Shaping a minibinder against an ascorbate-specific EIIA protein

A histidine set in a loop is the most distinctive residue of this site, with a ring that can both lie against nonpolar side chains and make hydrogen bonds. It belongs to our target, the ascorbate-specific PTS system EIIA component from Helcococcus. The binder is a helical minibinder of 93 residues. All structures and all changes in binding described here are computed, and none has been confirmed by measurement.

Target sequence: MKKSMIEIDVEVKDKREAVERAGKILYENGYVEKEYIPAMIKTLEEFGPYIVITKGVALPHARPEEGALKSGICVVRLKESIKFGNLDNDPVEILIGLSSLGNDEHLRNIQIVLSILENEQNMSILKFGSVEEIYNIFERLTIKSQEV

Starting binder sequence: NDERSRERRERTLRRLRRLFDRLAEEFIDEIKDGDDDMDDIDLFYIFLRAYLKFRRKVKDASDDDDDDEEVREIMREFKAKLFEAIEEIIENR

A model of the two together, with the target as the first chain:
């Protein structure tokens, strides 16, 4: 993961803009084709509340065949939380954007995300930490995952 | 005292095991119902939602005592059971 995959204090008007920002990060860093961005929006519109997987956190994605080039993770922390329509988990402050090719790399990325969301200290860093602190979480978990 | 604490802990663990069985069954039913239309990625997203839902309910039921070794083992077993179900579906594709 690169520090350019992490953006904080992001200003958006609504959930569409939030998901577009996550897709743009993936595209600009070479993880997806440009068409992945509208595919992420289509997924948002079809699955809306369900991409909000826990309190305050959305996991926007699209299907591999819709433009994924590499499996990767980006982080967007919003300056102000927004509603995605999930009554239990709204409002959303953090988006973790995924590109997935399937197979072992997808499982590894899902395990990394799970390890972050299970840990209260890591969640606090996602909510209040610097880009450097967030980057250090992912570096630790990526190194640990490669040892398996 | 120690006896009352032990009995309360045992009741909590039994309640967590019933929750385990119910939520694992819900997950397995969900991935079986959508098997023909689901990508491997969809299965992992359903897994994340199910696992995090169970974790939240366990935390609520155990009075925020996340350090209990048997509670941690229950969480590990739940994760393993869900992954096993996913792997079975993927292998049969």
């Amino acid at each position: 993961m690169k520090k350019s995959m992490i953006e904080i204090d992001v200003e958006v008007k609504d959930k569409r803009e939030a998901v577009e920002r996550a897709g743009k990060i993936l595209y600009e860093n070479g993880y997806v084709e440009k068409e992945y961005i509208p595919a992420m929006i289509k997924t948002l519109e079809e699955f809306g509340p369900y991409i909000v997987i826990t309190k305050g956190v959305a996991l926007p994605h699209a299907r591999p065949e819709e433009g994924a080039l590499k499996s990767g993770i980006c982080v967007v922390r919003l300056k102000e939380s927004i509603k995605f329509g999930n009554l239990d988990n709204d409002p959303v402050e953090i988006l973790i954007g995924l590109s997935s090719l399937g197979n072992d790399e997808h499982l590894r990325n899902i395990q990394i995300v799970l390890s972050i969301l299970e840990n209260e200290q890591n969640m606090s860093i996602l909510k209040f930490g610097s880009v450097e602190e967030i980057y250090n979480i992912f570096e630790r978990l990526t190194i640990k995952s490669q040892e398996v | 005292n120690d006896e009352r604490s032990r009995e309360r802990r045992e009741r909590t663990l039994r309640r967590l095991r019933r929750l385990f069985d119910r939520l694992a069954e819900e997950f397995i039913d969900e991935i079986k119902d959508g098997d023909d239309d689901m990508d491997d990625i969809d299965l992992f997203y359903i897994f994340l939602r199910a696992y995090l839902k169970f974790r939240r309910k366990v935390k609520d039921a155990s009075d925020d005592d996340d350090d209990d070794e048997e509670v941690r083992e229950i969480m590990r077993e739940f994760k393993a059971k869900l992954f096993e179900a996913i792997e079975e579906i993927i292998e049969n594709r």

The histidine is target H61. Near it lie the target's R63, the aromatic F47 and Y50, and the aliphatic I53 and L59. A helical stretch of the target adds H106, L107, I110, L114, L117 and E118. The starting binder meets this surface mainly with its second helix, from I41 to R55. Each mutant is made from the template, meaning the best design so far, and is compared with it. Mutations always refer to the binder.

Mutant 1. With D40N, the binder is expected to bind about as tightly as the template. Binder D40, early in helix 2, has no steady partner on the target. Asparagine is similar in size but neutral, and it can donate hydrogen bonds as well as accept them. It makes one with target N103 and rests against that residue. Other contacts come and go, including the loss of one between binder Y45 and target L98, and there is no net gain. The template stays.

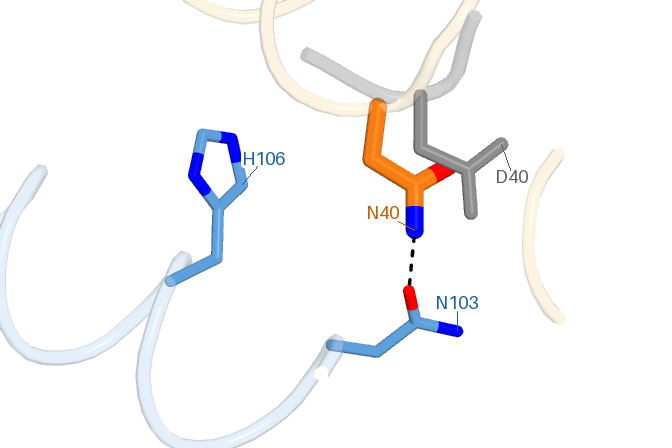
D40N beside target N103 and H106, with the old side chain in gray, the new one in orange and the target's residues in blue. The close-ups each come from a single predicted structure, whose polar contacts are dashed; the description keeps to bonds found in a majority of the models.

Mutant 2. In our computational screen, D39F+R56A is predicted to weaken binding. Binder D39, in the loop before helix 2, forms a salt bridge with target R63, which phenylalanine cannot do. Binder R56, on helix 2, only grazes target K55 and N89. The mutant cannot be placed reliably on the target, so we have no new contacts to read and cannot assign the loss to either mutation. Both are dropped.

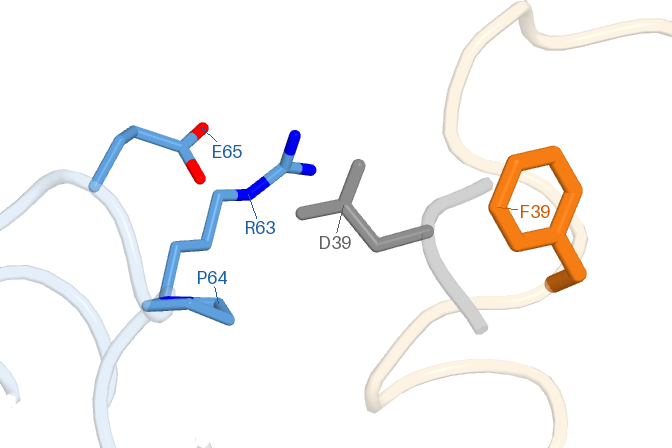
D39F near target R63, P64 and E65, with the mutant laid onto the earlier design's pose.

Mutant 3. Here is the prediction for Y45V+L52I: binding is essentially flat. Both positions are on helix 2. Valine at 45 keeps tyrosine's contacts with target L59 and H61 but gives up L98, which binder I41 picks up. Isoleucine at 52 keeps target L117 and loses I53, T54 and L114. New hydrogen bonds, from binder D42 to target H61 and from binder R56 to target T54, may offset these losses. The template is unchanged.

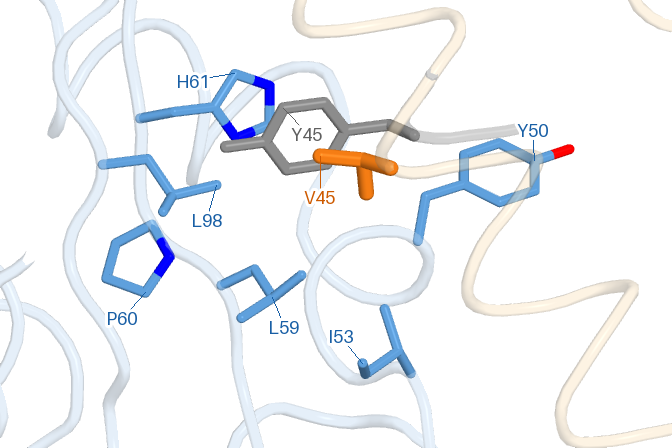
Y45V among target Y50, I53, L59, H61 and L98.

Mutant 4. With D39L+F83V, predicted binding holds steady. Leucine at 39 still leans on target R63 but cannot pair with its charge, and the salt bridge from binder D42 to the same arginine also disappears. On helix 3, the small valine at 83 no longer reaches target L107. These contacts therefore seem dispensable in this template, although removing them brings no advantage. Neither mutation is kept.

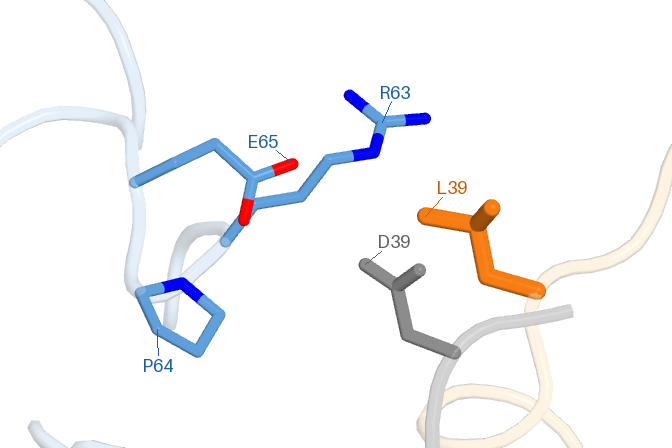
D39L next to target R63, P64 and E65.

Mutant 5. D39R+I41V yields a binder predicted to grip the target about as firmly as the template does. Reversing the charge at 39 puts an arginine close to target R63, which should repel it, but also makes a salt bridge with target E65. The two effects may cancel. Near the start of helix 2, the shorter valine at 41 keeps target H106 and loses P64. We keep the template.

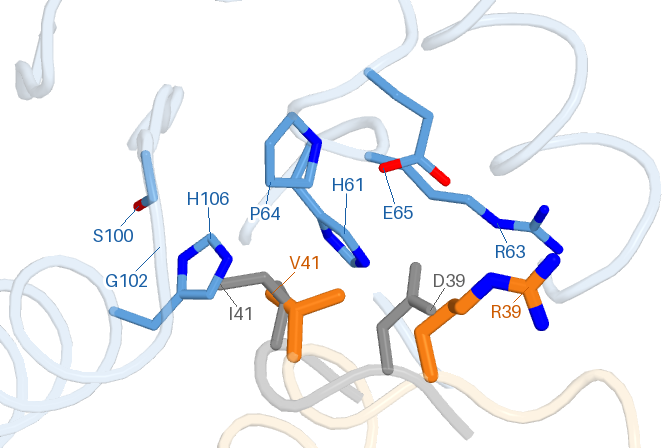
I41V and D39R, with target H61, R63, P64, E65 and H106.

Mutant 6. With R55F, the binder is expected to bind much as before. Binder R55, far along helix 2, lies against target E118 and hydrogen-bonds to its backbone. The phenyl ring preserves the side-by-side contact but has no donor for that bond. We can infer that the bond adds little, or that the ring makes up for it. R55 remains.

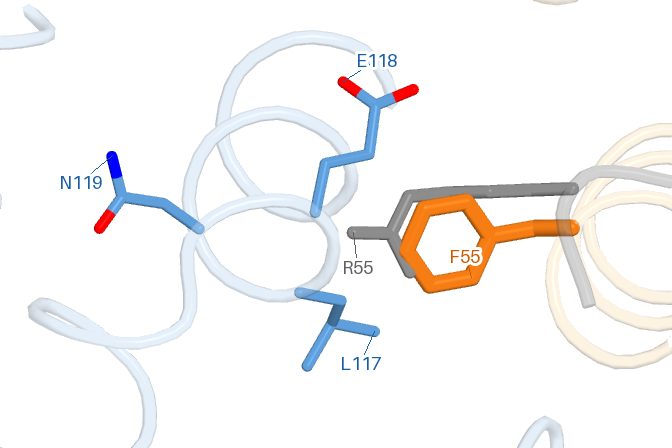
R55F beside target L117, E118 and N119.

Mutant 7. R56Y+K79H is predicted to weaken binding. Both original residues sit at the fringe of the interface: binder R56 brushes target K55 and N89, and binder K79, on helix 3, brushes target E118. No dependable placement emerges for the mutant, and such faint contacts do not explain the loss. Mutant 2 also replaces R56 and ends the same way, so that arginine may matter, but neither mutant changes it alone. The pair is discarded.

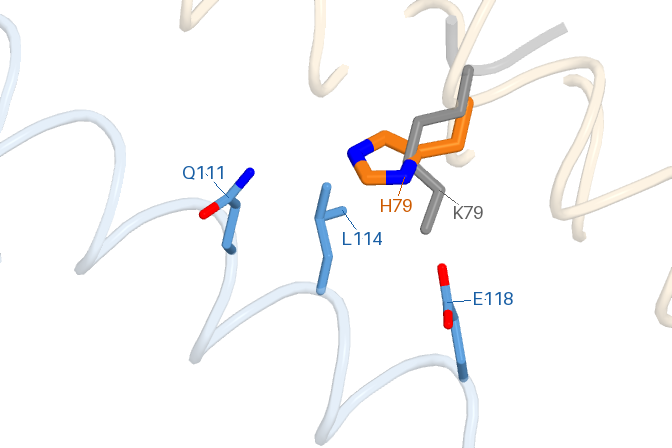
K79H near target Q111, L114 and E118.

Mutant 8. The computed call for D36P is that binding stays about level. Position 36 lies near the end of helix 1, and neither aspartate nor proline makes a lasting contact with the target. Proline restricts the backbone and disrupts the middle of a helix, but it is apparently tolerated this close to the loop. Binder Y45 loses touch with target L98 without evident cost. The template stands.

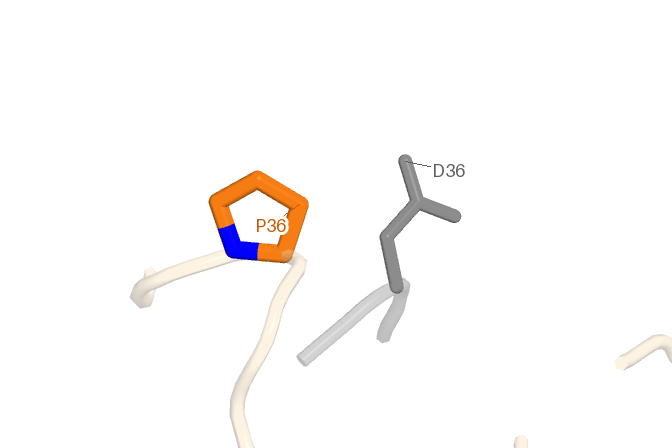
D36P, with no target residue close enough to be drawn.

Mutant 9. With Y45I+K59S, predicted binding improves. Tyrosine at 45 touches target L59, H61 and L98, whereas isoleucine sits among Y50, I53 and L59. Serine at 59, further along helix 2, gives up the lysine's salt bridge with target E120. The binder also shifts on the target: its I41 reaches L98, its D42 hydrogen-bonds to H61 and its F44 meets L59, while several older contacts lapse. A compact aliphatic side chain at 45 may let the helix settle better on this nonpolar patch. However, valine there brings no gain in mutant 3, and K59S may share the credit. This mutant becomes the template.

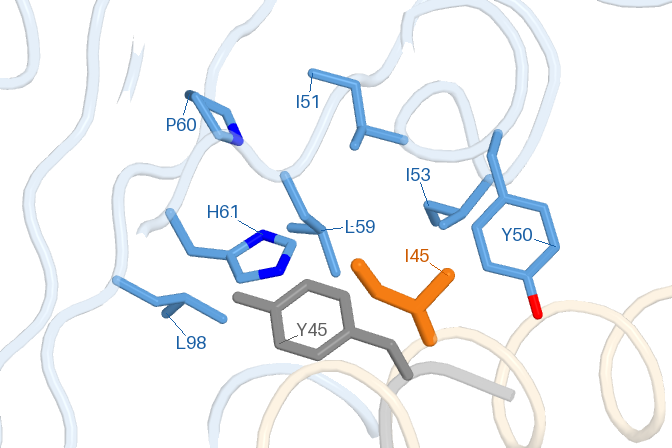
Y45I among target Y50, I53, L59, H61 and L98.

Mutant 10. I41L yields a binder predicted to grip the target more firmly than the template does. In the shifted pose, isoleucine at 41 touches target H61, L98 and S100. Leucine keeps H61 and exchanges the others for H106, so it contacts both histidines. Binder D40 now hydrogen-bonds to target N103, and binder F44 gains target H106 while leaving L59, L98 and V113. This is a lone mutation, so the gain is its own. Leucine branches further from the backbone than isoleucine or valine, which probably suits both the helix and the space between the rings. L41 is carried forward.

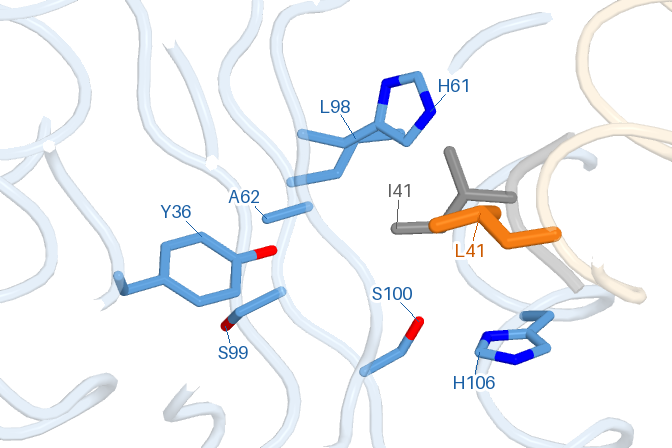
I41L with target H61, L98, S100 and H106.

Mutant 11. With D37I+D42E, the binder is expected to bind less tightly. Binder residue 37, at the end of helix 1, hydrogen-bonds to target R63 through its backbone, and isoleucine preserves that bond. At 42, aspartate hydrogen-bonds to target Y50 and H61, but the longer glutamate forms a salt bridge with R63 instead. Binder D40 also loses target N103. An exposed salt bridge may be poor compensation for those bonds, though D37I could contribute to the loss. Neither mutation is retained.

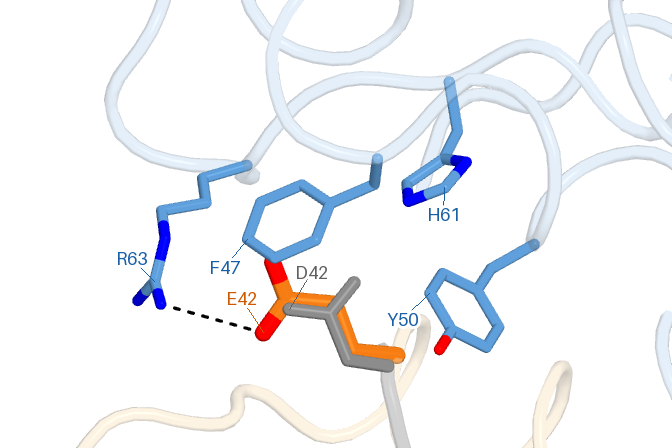
D42E among target F47, Y50, H61 and R63.

Mutant 12. The screen predicts weaker binding for D37E+L52V. The backbone bond from binder residue 37 to target R63 again survives. Leucine at 52 spans target T54, L114 and L117, while valine reaches only T54. Lost nonpolar contact is a plausible cause, and it fits mutant 3, where isoleucine still reaches L117 and predicted binding holds. Still, this mutant and the previous one both remove D37, so we cannot exclude a role for that side chain. The template stays.

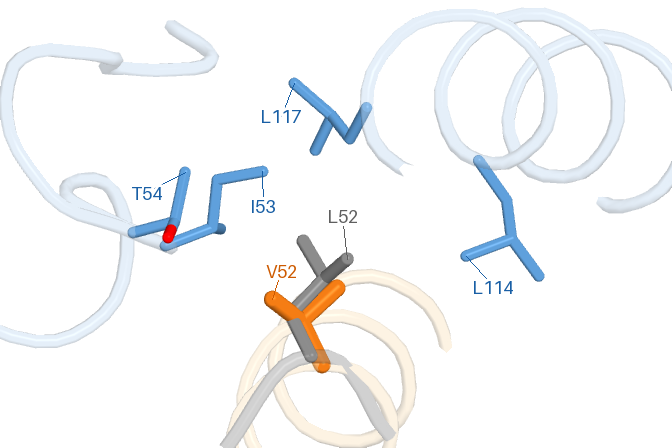
L52V facing target I53, T54, L114 and L117.

Mutant 13. Here is the prediction for D42Q+I46F: binding is up. These positions lie one turn apart on helix 2. Glutamine at 42 gives up the aspartate's hydrogen bonds to target Y50 and H61 and lies against target F47. Phenylalanine at 46 keeps the isoleucine's contact with target Y50 and also reaches target F47. Elsewhere, binder I45 gains target L59 and binder F44 gains target N103. The likely benefit is better coverage of the target's aromatic pair, for which a neutral amide should be a better neighbor than a carboxylate. We cannot separate the two mutations, and both enter the template.

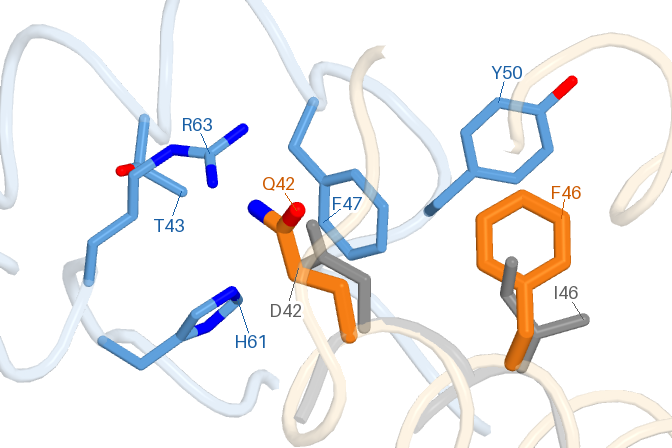
D42Q and I46F with target T43, F47, Y50, H61 and R63.

Mutant 14. With D40N+F46M, predicted binding strengthens. Each new residue keeps its predecessor's partners: binder N40 hydrogen-bonds to target N103, and binder M46 touches target F47 and Y50. The main difference is that binder M38, in the loop, now joins in against those two rings, while binder F44 leaves target N103. A flexible methionine at 46 may make room for it. D40N alone is neutral in mutant 1, which hints at F46M as the cause, but that comparison uses a different template. Both mutations are kept.

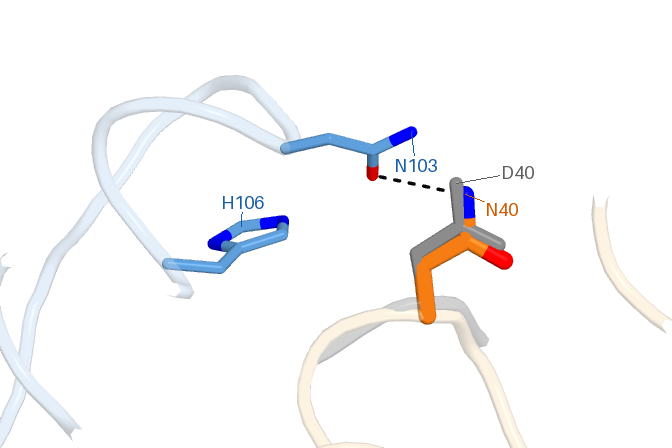
D40N beside target N103 and H106.

Mutant 15. F44L+E77K yields a binder predicted to grip the target far less firmly than the template does. Leucine at 44, on helix 2, touches the same target residues as phenylalanine: H106, L107 and I110. Position 77, on helix 3, has no steady target contact with either charge. Binder M38 loses target Y50, and a hydrogen bond that binder Q42 makes to target H61 in the current template breaks, although helix 3 gains contacts with target L114 and E118. The contacts alone hardly explain so large a drop. Leucine may fill the space less well, or the charge reversal may disturb the binder itself. Both are dropped.

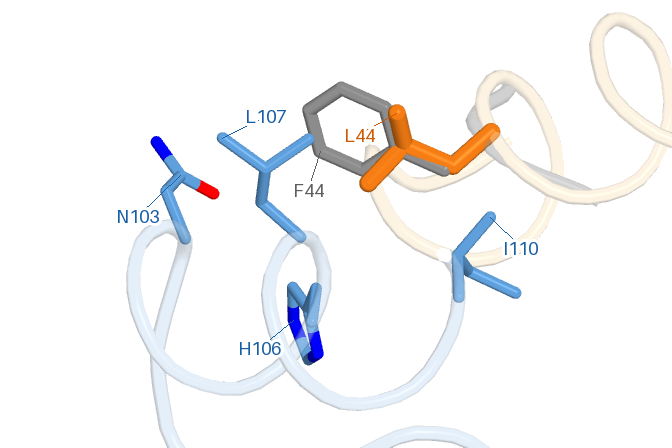
F44L against target N103, H106, L107 and I110.

Mutant 16. With L48F+Y51F, the binder is expected to bind much less tightly. Leucine at 48, in the middle of helix 2, nestles among target I53, I110, V113 and L114. Phenylalanine touches these and also L59 and L117, but its neighbors suffer: binder F44 loses target I110, binder L52 loses target L117, and binder M38 loses target Y50. This suggests a ring too bulky for the space, and shows that extra contacts need not mean a better fit. Residue 51 keeps target L114 without its hydroxyl, though its share of the loss is unknown. The template is retained.

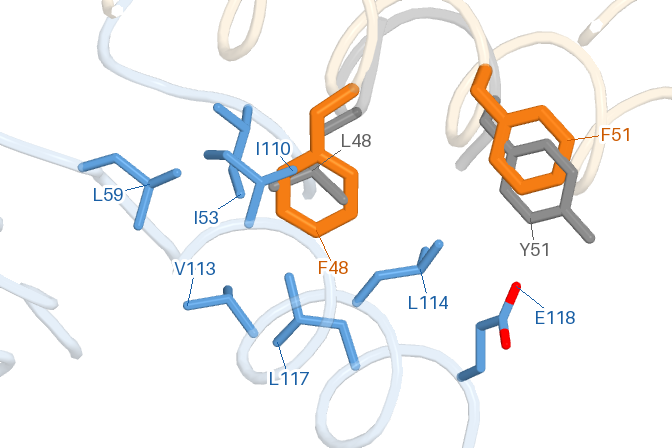
L48F and Y51F with target I53, L59, I110, V113, L114, L117 and E118.

Mutant 17. R55F is predicted to leave binding about unchanged. In this template, binder R55 has a salt bridge with target E118 as well as the hydrogen bond to its backbone. Phenylalanine loses both but still rests on E118, and binder Y51 gains a hydrogen bond to that glutamate, perhaps in compensation. As in mutant 6, this edge position accepts either side chain. R55 stays.

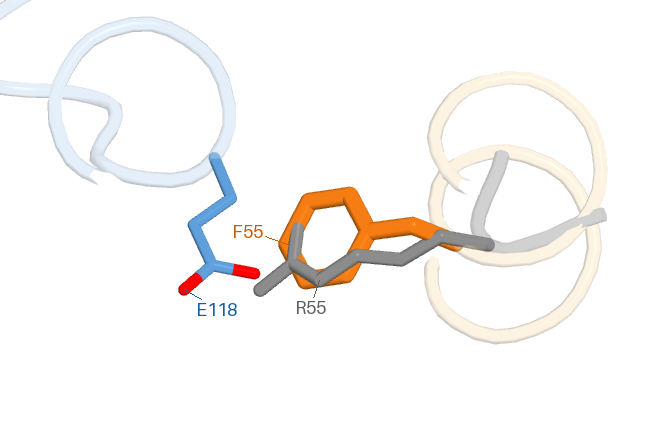
R55F next to target E118.

The best design overall is mutant 14, which is predicted to bind far better than the starting binder and has a confidently modelled interface. It differs from the start by D40N+I41L+D42Q+Y45I+I46M+K59S.

Final binder sequence: NDERSRERRERTLRRLRRLFDRLAEEFIDEIKDGDDDMDNLQLFIMFLRAYLKFRRKVSDASDDDDDDEEVREIMREFKAKLFEAIEEIIENR

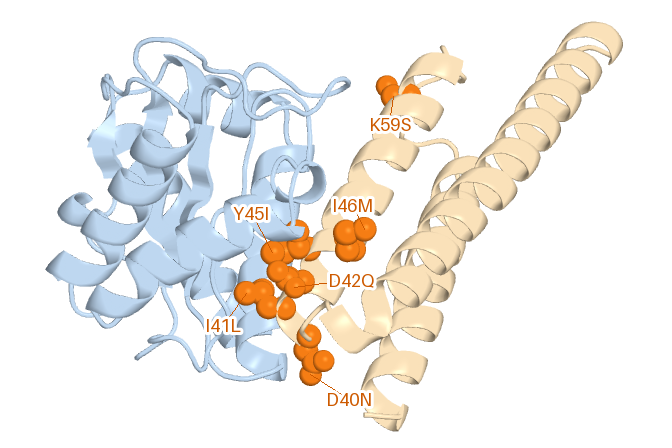
The whole final complex, with the target in pale blue, the binder in pale orange and the side chains that differ from the start as orange spheres.

What does this target want from a binder? The predictions favor a helix with a largely nonpolar face, fitted closely to the site. At binder position 41 they favor leucine, touching target H61 and H106, and this is the only gain traced to a single mutation. From paired mutations, they favor isoleucine at 45 against target L59, and glutamine at 42 with methionine at 46 against the target's aromatic patch of F47 and Y50, supported by binder M38. Asparagine at 40 supplies a hydrogen bond to target N103, as aspartate also can. Binder F44, L48 and L52 cover the target's nonpolar stretch from L107 to L117 and are best left as they are.

The predictions disfavor mutants with a smaller side chain at 44, a ring at 48, valine at 52, glutamate at 42, or a replacement for D37 or R56, although each of these comes with a second mutation. Salt bridges from binder positions 39, 55 and 59 appear expendable. Against this target, the predicted gains go with well-fitted, uncharged side chains around the histidines and the aromatic pair.